The target was the LXG domain of a WXG superfamily protein from Bacillaceae: MEKHIHVMKQSVELTDTMIEGLQHIQSLFSEGKMESTMFLFEDIVTAFSSVEGAIQPVMEELSQQDLDNHLQRVRNALEVTVTAYERKQYGKVQEIIQFTLLPQTTSLQQNLETAFQPYILS

The starting binder was a nanobody of 118 residues: QVQLQESGGGLVQPGGSLRLSCIASGRTSNIDNYGWFRQVPGKERTFVSGIDWDSGITYYVNSVKGRFTISRDRAKNTVYLQMNSLKPEDTAVYYCAAVDGDTLEYYWGQGTQVTVSS

Predicted structure:
Amino acid sequence: MEKHIHVMKQSVELTDTMIEGLQHIQSLFSEGKMESTMFLFEDIVTAFSSVEGAIQPVMEELSQQDLDNHLQRVRNALEVTVTAYERKQYGKVQEIIQFTLLPQTTSLQQNLETAFQPYILS
Amino acid sequence: QVQLQESGGGLVQPGGSLRLSCIASGRTSNIDNYGWFRQVPGKERTFVSGIDWDSGITYYVNSVKGRFTISRDRAKNTVYLQMNSLKPEDTAVYYCAAVDGDTLEYYWGQGTQVTVSS
Repeated sequence: MEKHIHVMKQSVELTDTMIEGLQHIQSLFSEGKMESTMFLFEDIVTAFSSVEGAIQPVMEELSQQDLDNHLQRVRNALEVTVTAYERKQYGKVQEIIQFTLLPQTTSLQQNLETAFQPYILS
Repeated sequence: QVQLQESGGGLVQPGGSLRLSCIASGRTSNIDNYGWFRQVPGKERTFVSGIDWDSGITYYVNSVKGRFTISRDRAKNTVYLQMNSLKPEDTAVYYCAAVDGDTLEYYWGQGTQVTVSS
């Protein structure tokens, strides 16, 4: 478990980066800069993939079934958002980010913090 | 599927308050988030606030933070939006929304008009 503490801390920090990135995309949408947000979104997808890969062995050891559900919801929302970007449906992208993806990422972060807190803060 | 019914809209003066309600019925077991969107005529519908149904984590667009509070009553399958310190730019049709966590399909109510005018 000790070798996982670094991964636990980094995974929580990565979700914070994802949230900040999603909020930045929302700001750019309000400025009418929709096309430039795709590069930021690709970085968010990469950060999420890193979270998924990094915490997989930790979830198995902790038997955290709720974390799997939160990961699946974020993954699905990311996939739908990518499809909307590919079709240049920027209104749909903004809607998914605001109503689904940002809340689900925030919920994922909160659940990671709760699950990891006993190990990180000790 | 899930059906959403809003109420509580009306006319208020700037600085006033309104409380919107949204009652959910039908197949609600798969709904992840409920929320509120608003639409000004001639513009796209925009996000206002949301709530994760199970955890109660809340979420706001920056322009309403500190003025609007979303909440839920799980026993009544109802979501609320308390709107304080209302401004003319808050004038819109407000829609309750729900998202199915499995299919990612959105469900919408019929909308309720909120008008902030001196």

The site lay on the target's helices. Nanobody F37, F47, A97, V99 and Y106 gathered around target F99, while nanobody D32 formed a salt bridge with target R73 and a hydrogen bond with target Q104. Farther out, CDR2 reached target P103 and Q110, and CDR3 reached target N76 and V80.

Every structure and every verdict on binding here came from prediction, not measurement. Numbering runs sequentially along each chain rather than by an antibody scheme. Each step altered the nanobody and was compared with the running best, initially the starting design.

The first step swapped Y to L at position 59, in CDR2, where the tyrosine rested on target P103. The swap was predicted to be harmless. Leucine touched target L102 as well as P103, and nanobody I57 picked up target T106, but these extra contacts brought no clear gain. The running best stayed as it was.

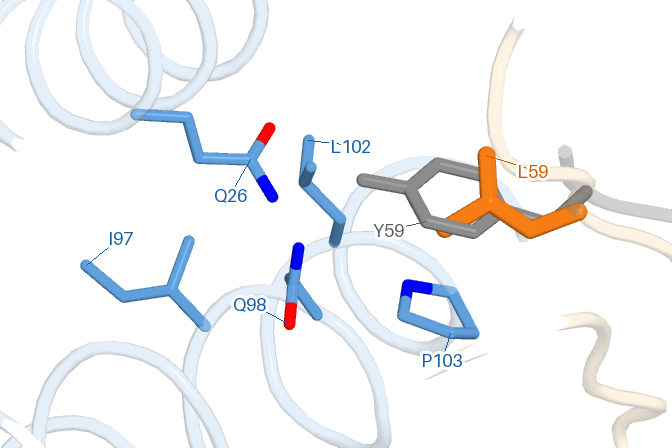
Y to L at position 59 near target L102 and P103, with the old side chain gray, the new one orange and target residues blue. In every panel, a dashed line is a polar contact in that particular model; the text counts only contacts that most of the models share.

Next came A to F at position 98, a CDR3 residue that only grazed target F99. Predicted binding was essentially unchanged, and the swap was not kept. The ring came no closer to F99, and nanobody L104 lost target V80. Added bulk probably achieves little where it does not face the target.

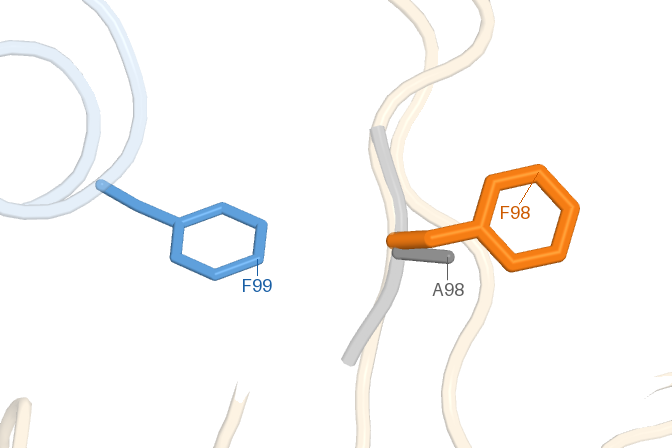
A to F at position 98, with target F99.

Y106, in CDR3, lay against target E95 and F99 and hydrogen-bonded to target T100. Swapping Y to K at position 106 was predicted to weaken binding. No reliable pose emerged. Although lysine might pair with a glutamate, it presumably could not replace a flat ring carrying a hydroxyl.

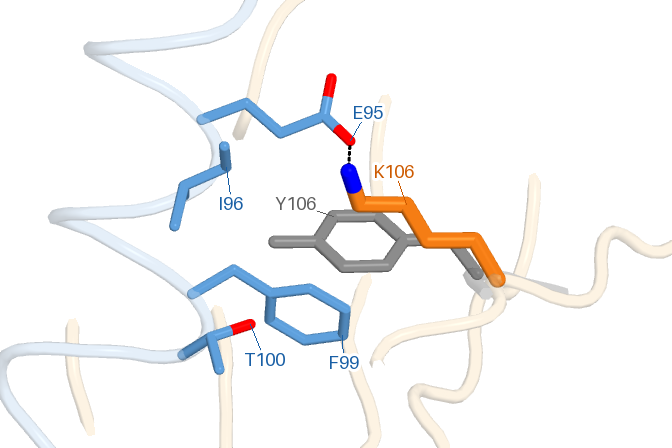
Y to K at position 106, with target E95, F99 and T100.

The following step was L to G at position 104, where the CDR3 leucine covered target N76 and V80. This was predicted to destabilize the complex, and the nanobody could not be placed with confidence. Glycine offers no side chain for packing and loosens a loop, and either effect could have mattered.

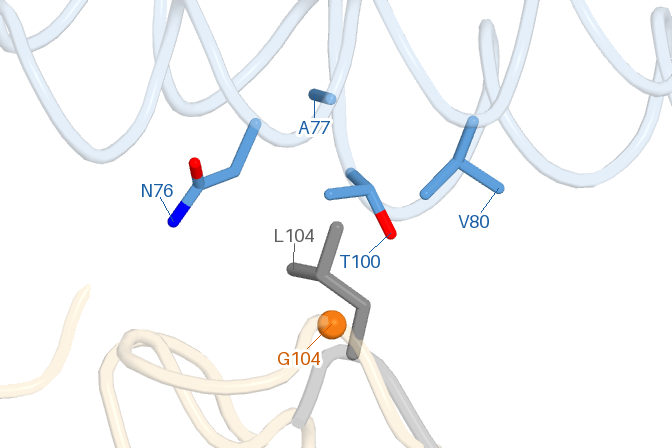
L to G at position 104, with target N76, A77 and V80.

In CDR1, N33 brushed target F99, T100, P103 and Q104. Swapping N to I at position 33 made little difference to predicted binding. Isoleucine settled on target F99 and P103, and nanobody D102 gained a salt bridge to target R73 and a backbone hydrogen bond to target N76. The contacts did not explain the lack of benefit, and the starting design remained the running best.

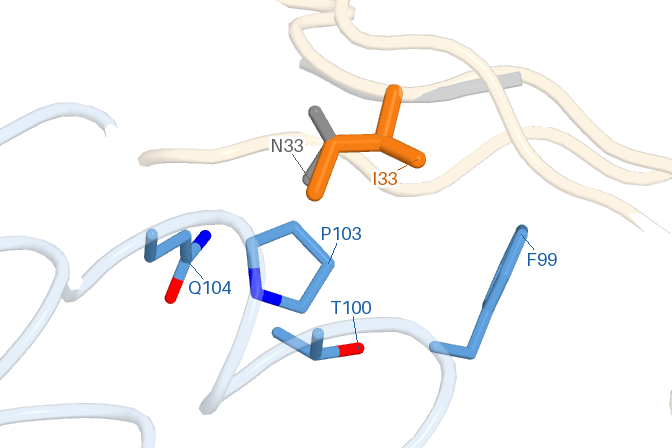
N to I at position 33, with target F99, T100, P103 and Q104.

Another step tried Y to F at position 59, removing the hydroxyl from the ring on target P103. It was predicted to strengthen binding greatly and became the running best. Phenylalanine spanned target L102, P103 and T106, while nanobody N33 closed on P103 and nanobody D102 paired with target R73. Since leucine had made no difference, this largely nonpolar patch seemed to suit a broad ring without a polar tip.

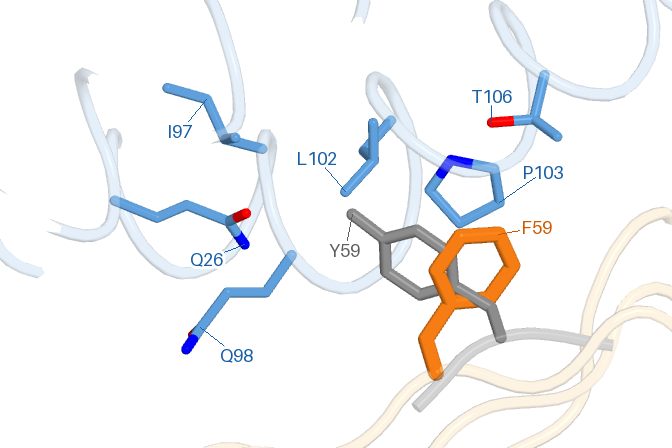
Y to F at position 59, with target L102, P103 and T106.

Two swaps then came together: G to W at position 35, in CDR1, and D to N at position 52, in CDR2. The glycine had lain just within reach of target F99, and the aspartate of target S107. The pair was predicted to be very harmful, leaving no dependable pose. Tryptophan may have crowded F99, but this step alone could not separate the swaps.

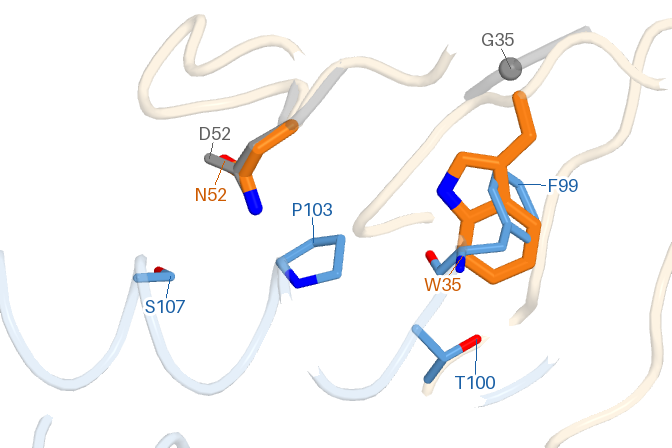
G to W at position 35 and D to N at position 52, laid onto the earlier pose, with target F99, P103 and S107.

Y34, also in CDR1, had only marginal contact with target F99. Y to N at position 34 was predicted to destabilize the complex severely. Asparagine kept the same faint contact, so the interface offered no explanation. The ring may have supported the nanobody's own loop structure.

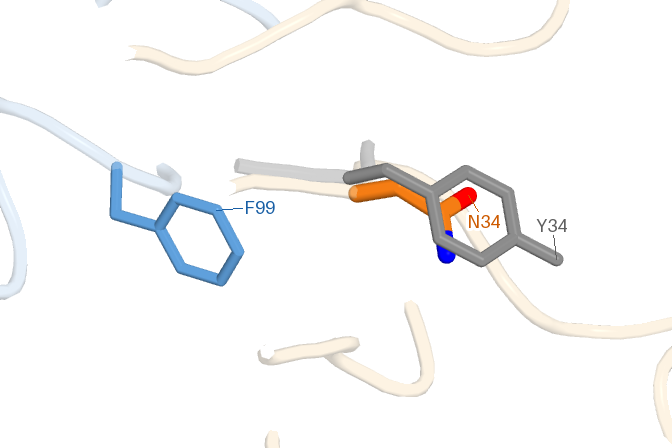
Y to N at position 34, with target F99.

Y to H at position 106 replaced the residue touching target E95, F99 and T100 with a smaller ring. Binding was predicted to weaken sharply. Histidine held only E95, and nanobody N33 slipped off target P103. It was probably too short and polar to cover F99 and reach T100.

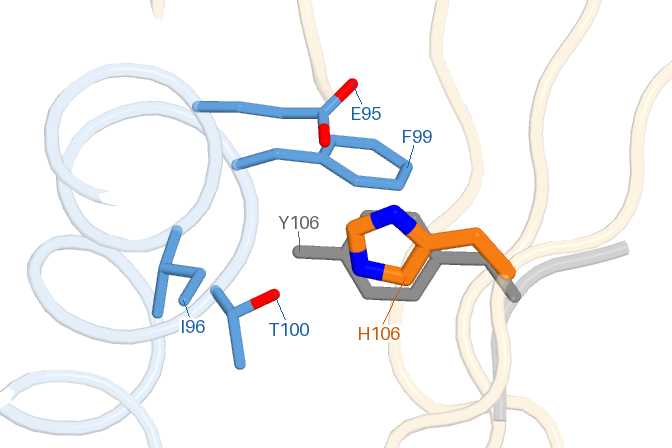
Y to H at position 106, with target E95, F99 and T100.

The glycine at the edge of target F99 was then changed alone, by G to Q at position 35. This was predicted to be very harmful, and no trustworthy pose was found. With both glutamine and tryptophan variants faring badly, the likely lesson was that glycine left room that F99 needed.

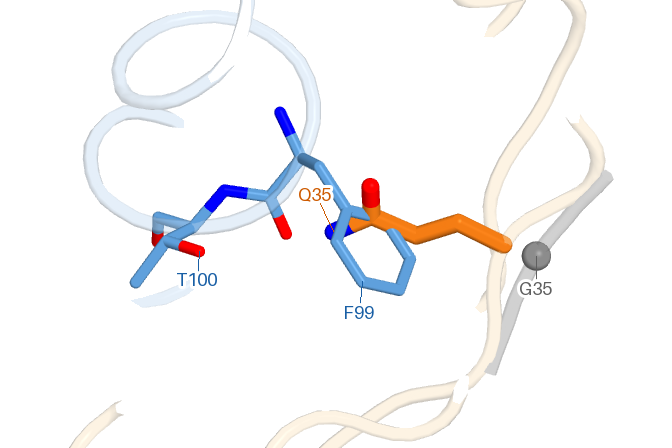
G to Q at position 35, laid onto the earlier pose, with target F99 and T100.

N to I at position 33 was tried again, now alongside nanobody F59. Here the asparagine touched target F99 and P103 and hydrogen-bonded to the F99 backbone. The swap was predicted to stabilize the complex and joined the running best. Isoleucine gave up the hydrogen bond but fitted against target F99, T100 and P103. F59 may have seated the nanobody so that this nonpolar packing paid off, a reminder that a swap's value can depend on its background.

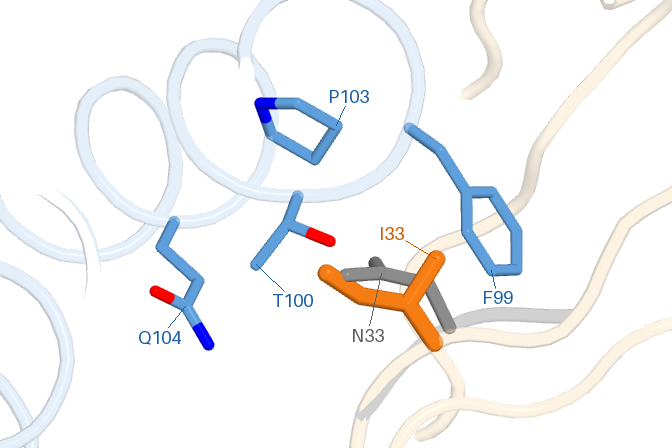
N to I at position 33, with target F99, T100, P103 and Q104.

In CDR3, G101 skimmed target R73 and Q104. G to S at position 101 was predicted to weaken binding substantially. Serine pressed on R73, while nanobody D32 lost its packing and salt bridge there and nanobody I33 lost target T100. Even a small side chain apparently displaced a more valuable partner of the arginine.

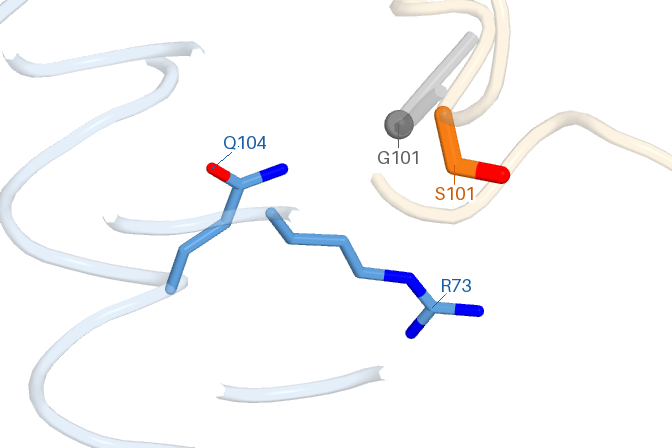
G to S at position 101, with target R73 and Q104.

The next swap was I to V at position 57, where the CDR2 isoleucine leaned on target T106. The change was predicted to be very harmful. Valine lost T106 and scarcely reached target Q110, so it may have been too short to pack well while lacking a polar group to compensate.

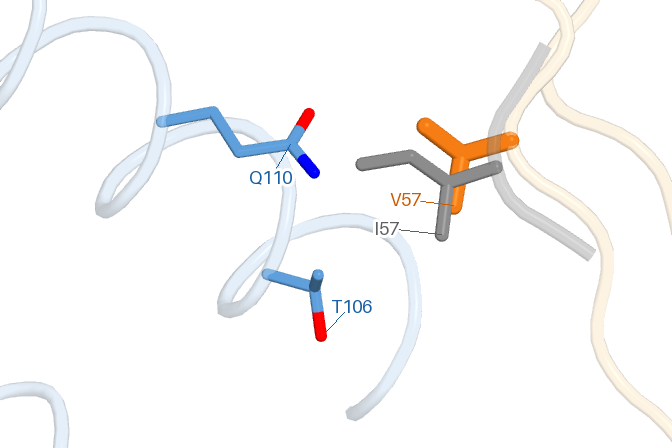
I to V at position 57, with target T106 and Q110.

The same isoleucine on target T106 was then swapped I to L at position 57. This was predicted to be harmless, though no better, and isoleucine stayed. Leucine touched target T106 and Q110, while nanobody F59 lost target L102. The gain and loss may have cancelled.

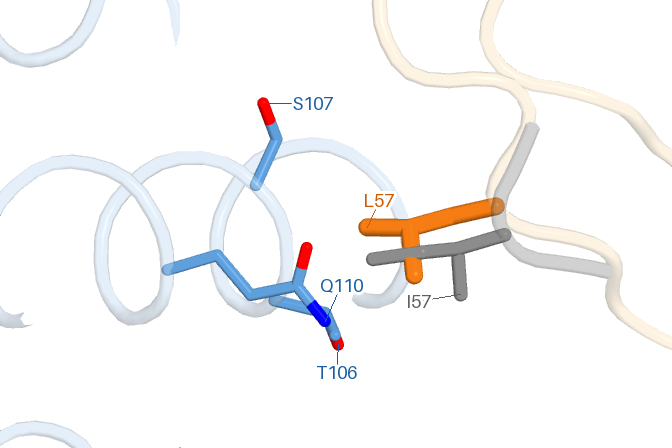
I to L at position 57, with target T106, S107 and Q110.

Y to F at position 106 removed the hydroxyl from the residue that contacted target E95 and F99 and bonded to T100. It was predicted to destabilize the complex strongly. The ring kept E95 and F99 and added target I96, but the hydrogen bond vanished. Nanobody F37 also lost target E95, nanobody F59 lost target L102, and nanobody D102 lost its salt bridge. The hydroxyl probably fixed the alignment of the wider interface, so the chemical change favored at position 59 was costly here.

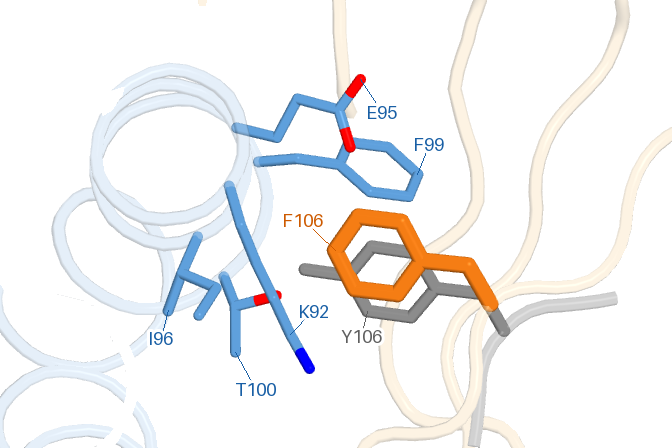
Y to F at position 106, with target E95, I96, F99 and T100.

A further step combined D to L at position 102 with Y to F at position 106. The CDR3 aspartate had paired with target R73 and made a backbone hydrogen bond to target N76, while the tyrosine held target E95, F99 and T100. Together they were predicted to weaken binding greatly. Leucine merely grazed N76, phenylalanine again lacked the T100 bond, and nanobody F37 lost E95, although nanobody I57 gained target S107 and Q110. Because phenylalanine was already costly alone, leucine's share remained unclear.

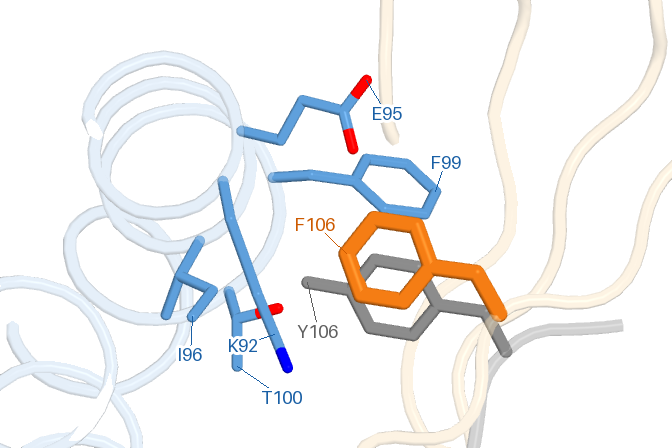
Y to F at position 106 in the double swap, with target E95, F99 and T100.

D to N at position 52 was then made alone, at a residue lightly touching target P103 and S107. It was predicted to be harmless and was not carried forward. Asparagine lay against P103 and hydrogen-bonded to its backbone without clear benefit. This pointed to tryptophan as the likelier problem in the earlier pair, though the background had since changed.

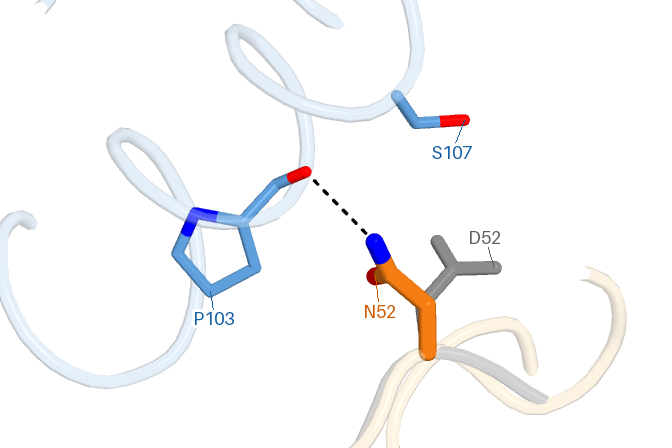
D to N at position 52, with target P103 and S107.

Another step paired I to T at position 57 with L to V at position 104. The isoleucine had rested on target T106, and the leucine on target N76, A77 and V80. The pair was predicted to be helpful and became the running best. Threonine hydrogen-bonded to target Q110, which the similarly sized valine at position 57 could not do. Valine at position 104 let go of A77 but retained N76 and V80, unlike a glycine with nothing to pack. Neither swap was tested alone, so the credit belonged to the pair.

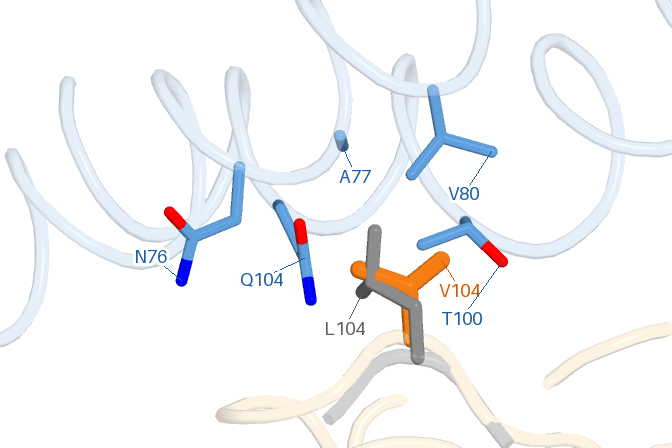
L to V at position 104 in the double swap, with target N76, A77 and V80.

That design was the best overall. It carried I33, T57, F59 and V104, and was predicted to bind far more strongly than the start, with a confidently modelled interface.

Its sequence was: QVQLQESGGGLVQPGGSLRLSCIASGRTSNIDIYGWFRQVPGKERTFVSGIDWDSGTTFYVNSVKGRFTISRDRAKNTVYLQMNSLKPEDTAVYYCAAVDGDTVEYYWGQGTQVTVSS

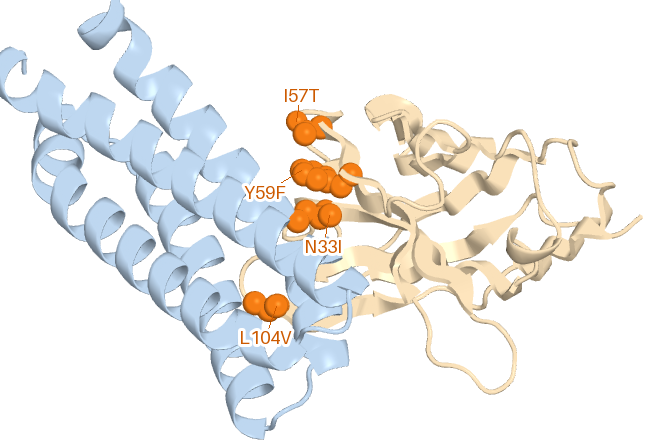
The final complex, with the target pale blue, the nanobody pale orange and side chains that differ from the start as orange spheres.

For this target, the predictions favored a nonpolar enclosure around target F99, built from nanobody I33, F37, F47, A97, V99 and Y106. Position 106 needed tyrosine, apparently for both its ring and its bond to target T100. Position 59 did best with phenylalanine over target L102, P103 and T106, and isoleucine at position 33 helped once that ring was present. Around this core, the favored design placed nanobody D32 and D102 against target R73, and combined a hydrogen-bonding threonine at position 57, facing target Q110, with a compact nonpolar side chain at position 104, over target N76 and V80. The predictions argued against adding side chains at nanobody G35 or G101, replacing Y106, shrinking Y34 to asparagine, or placing valine at position 57 or glycine at position 104.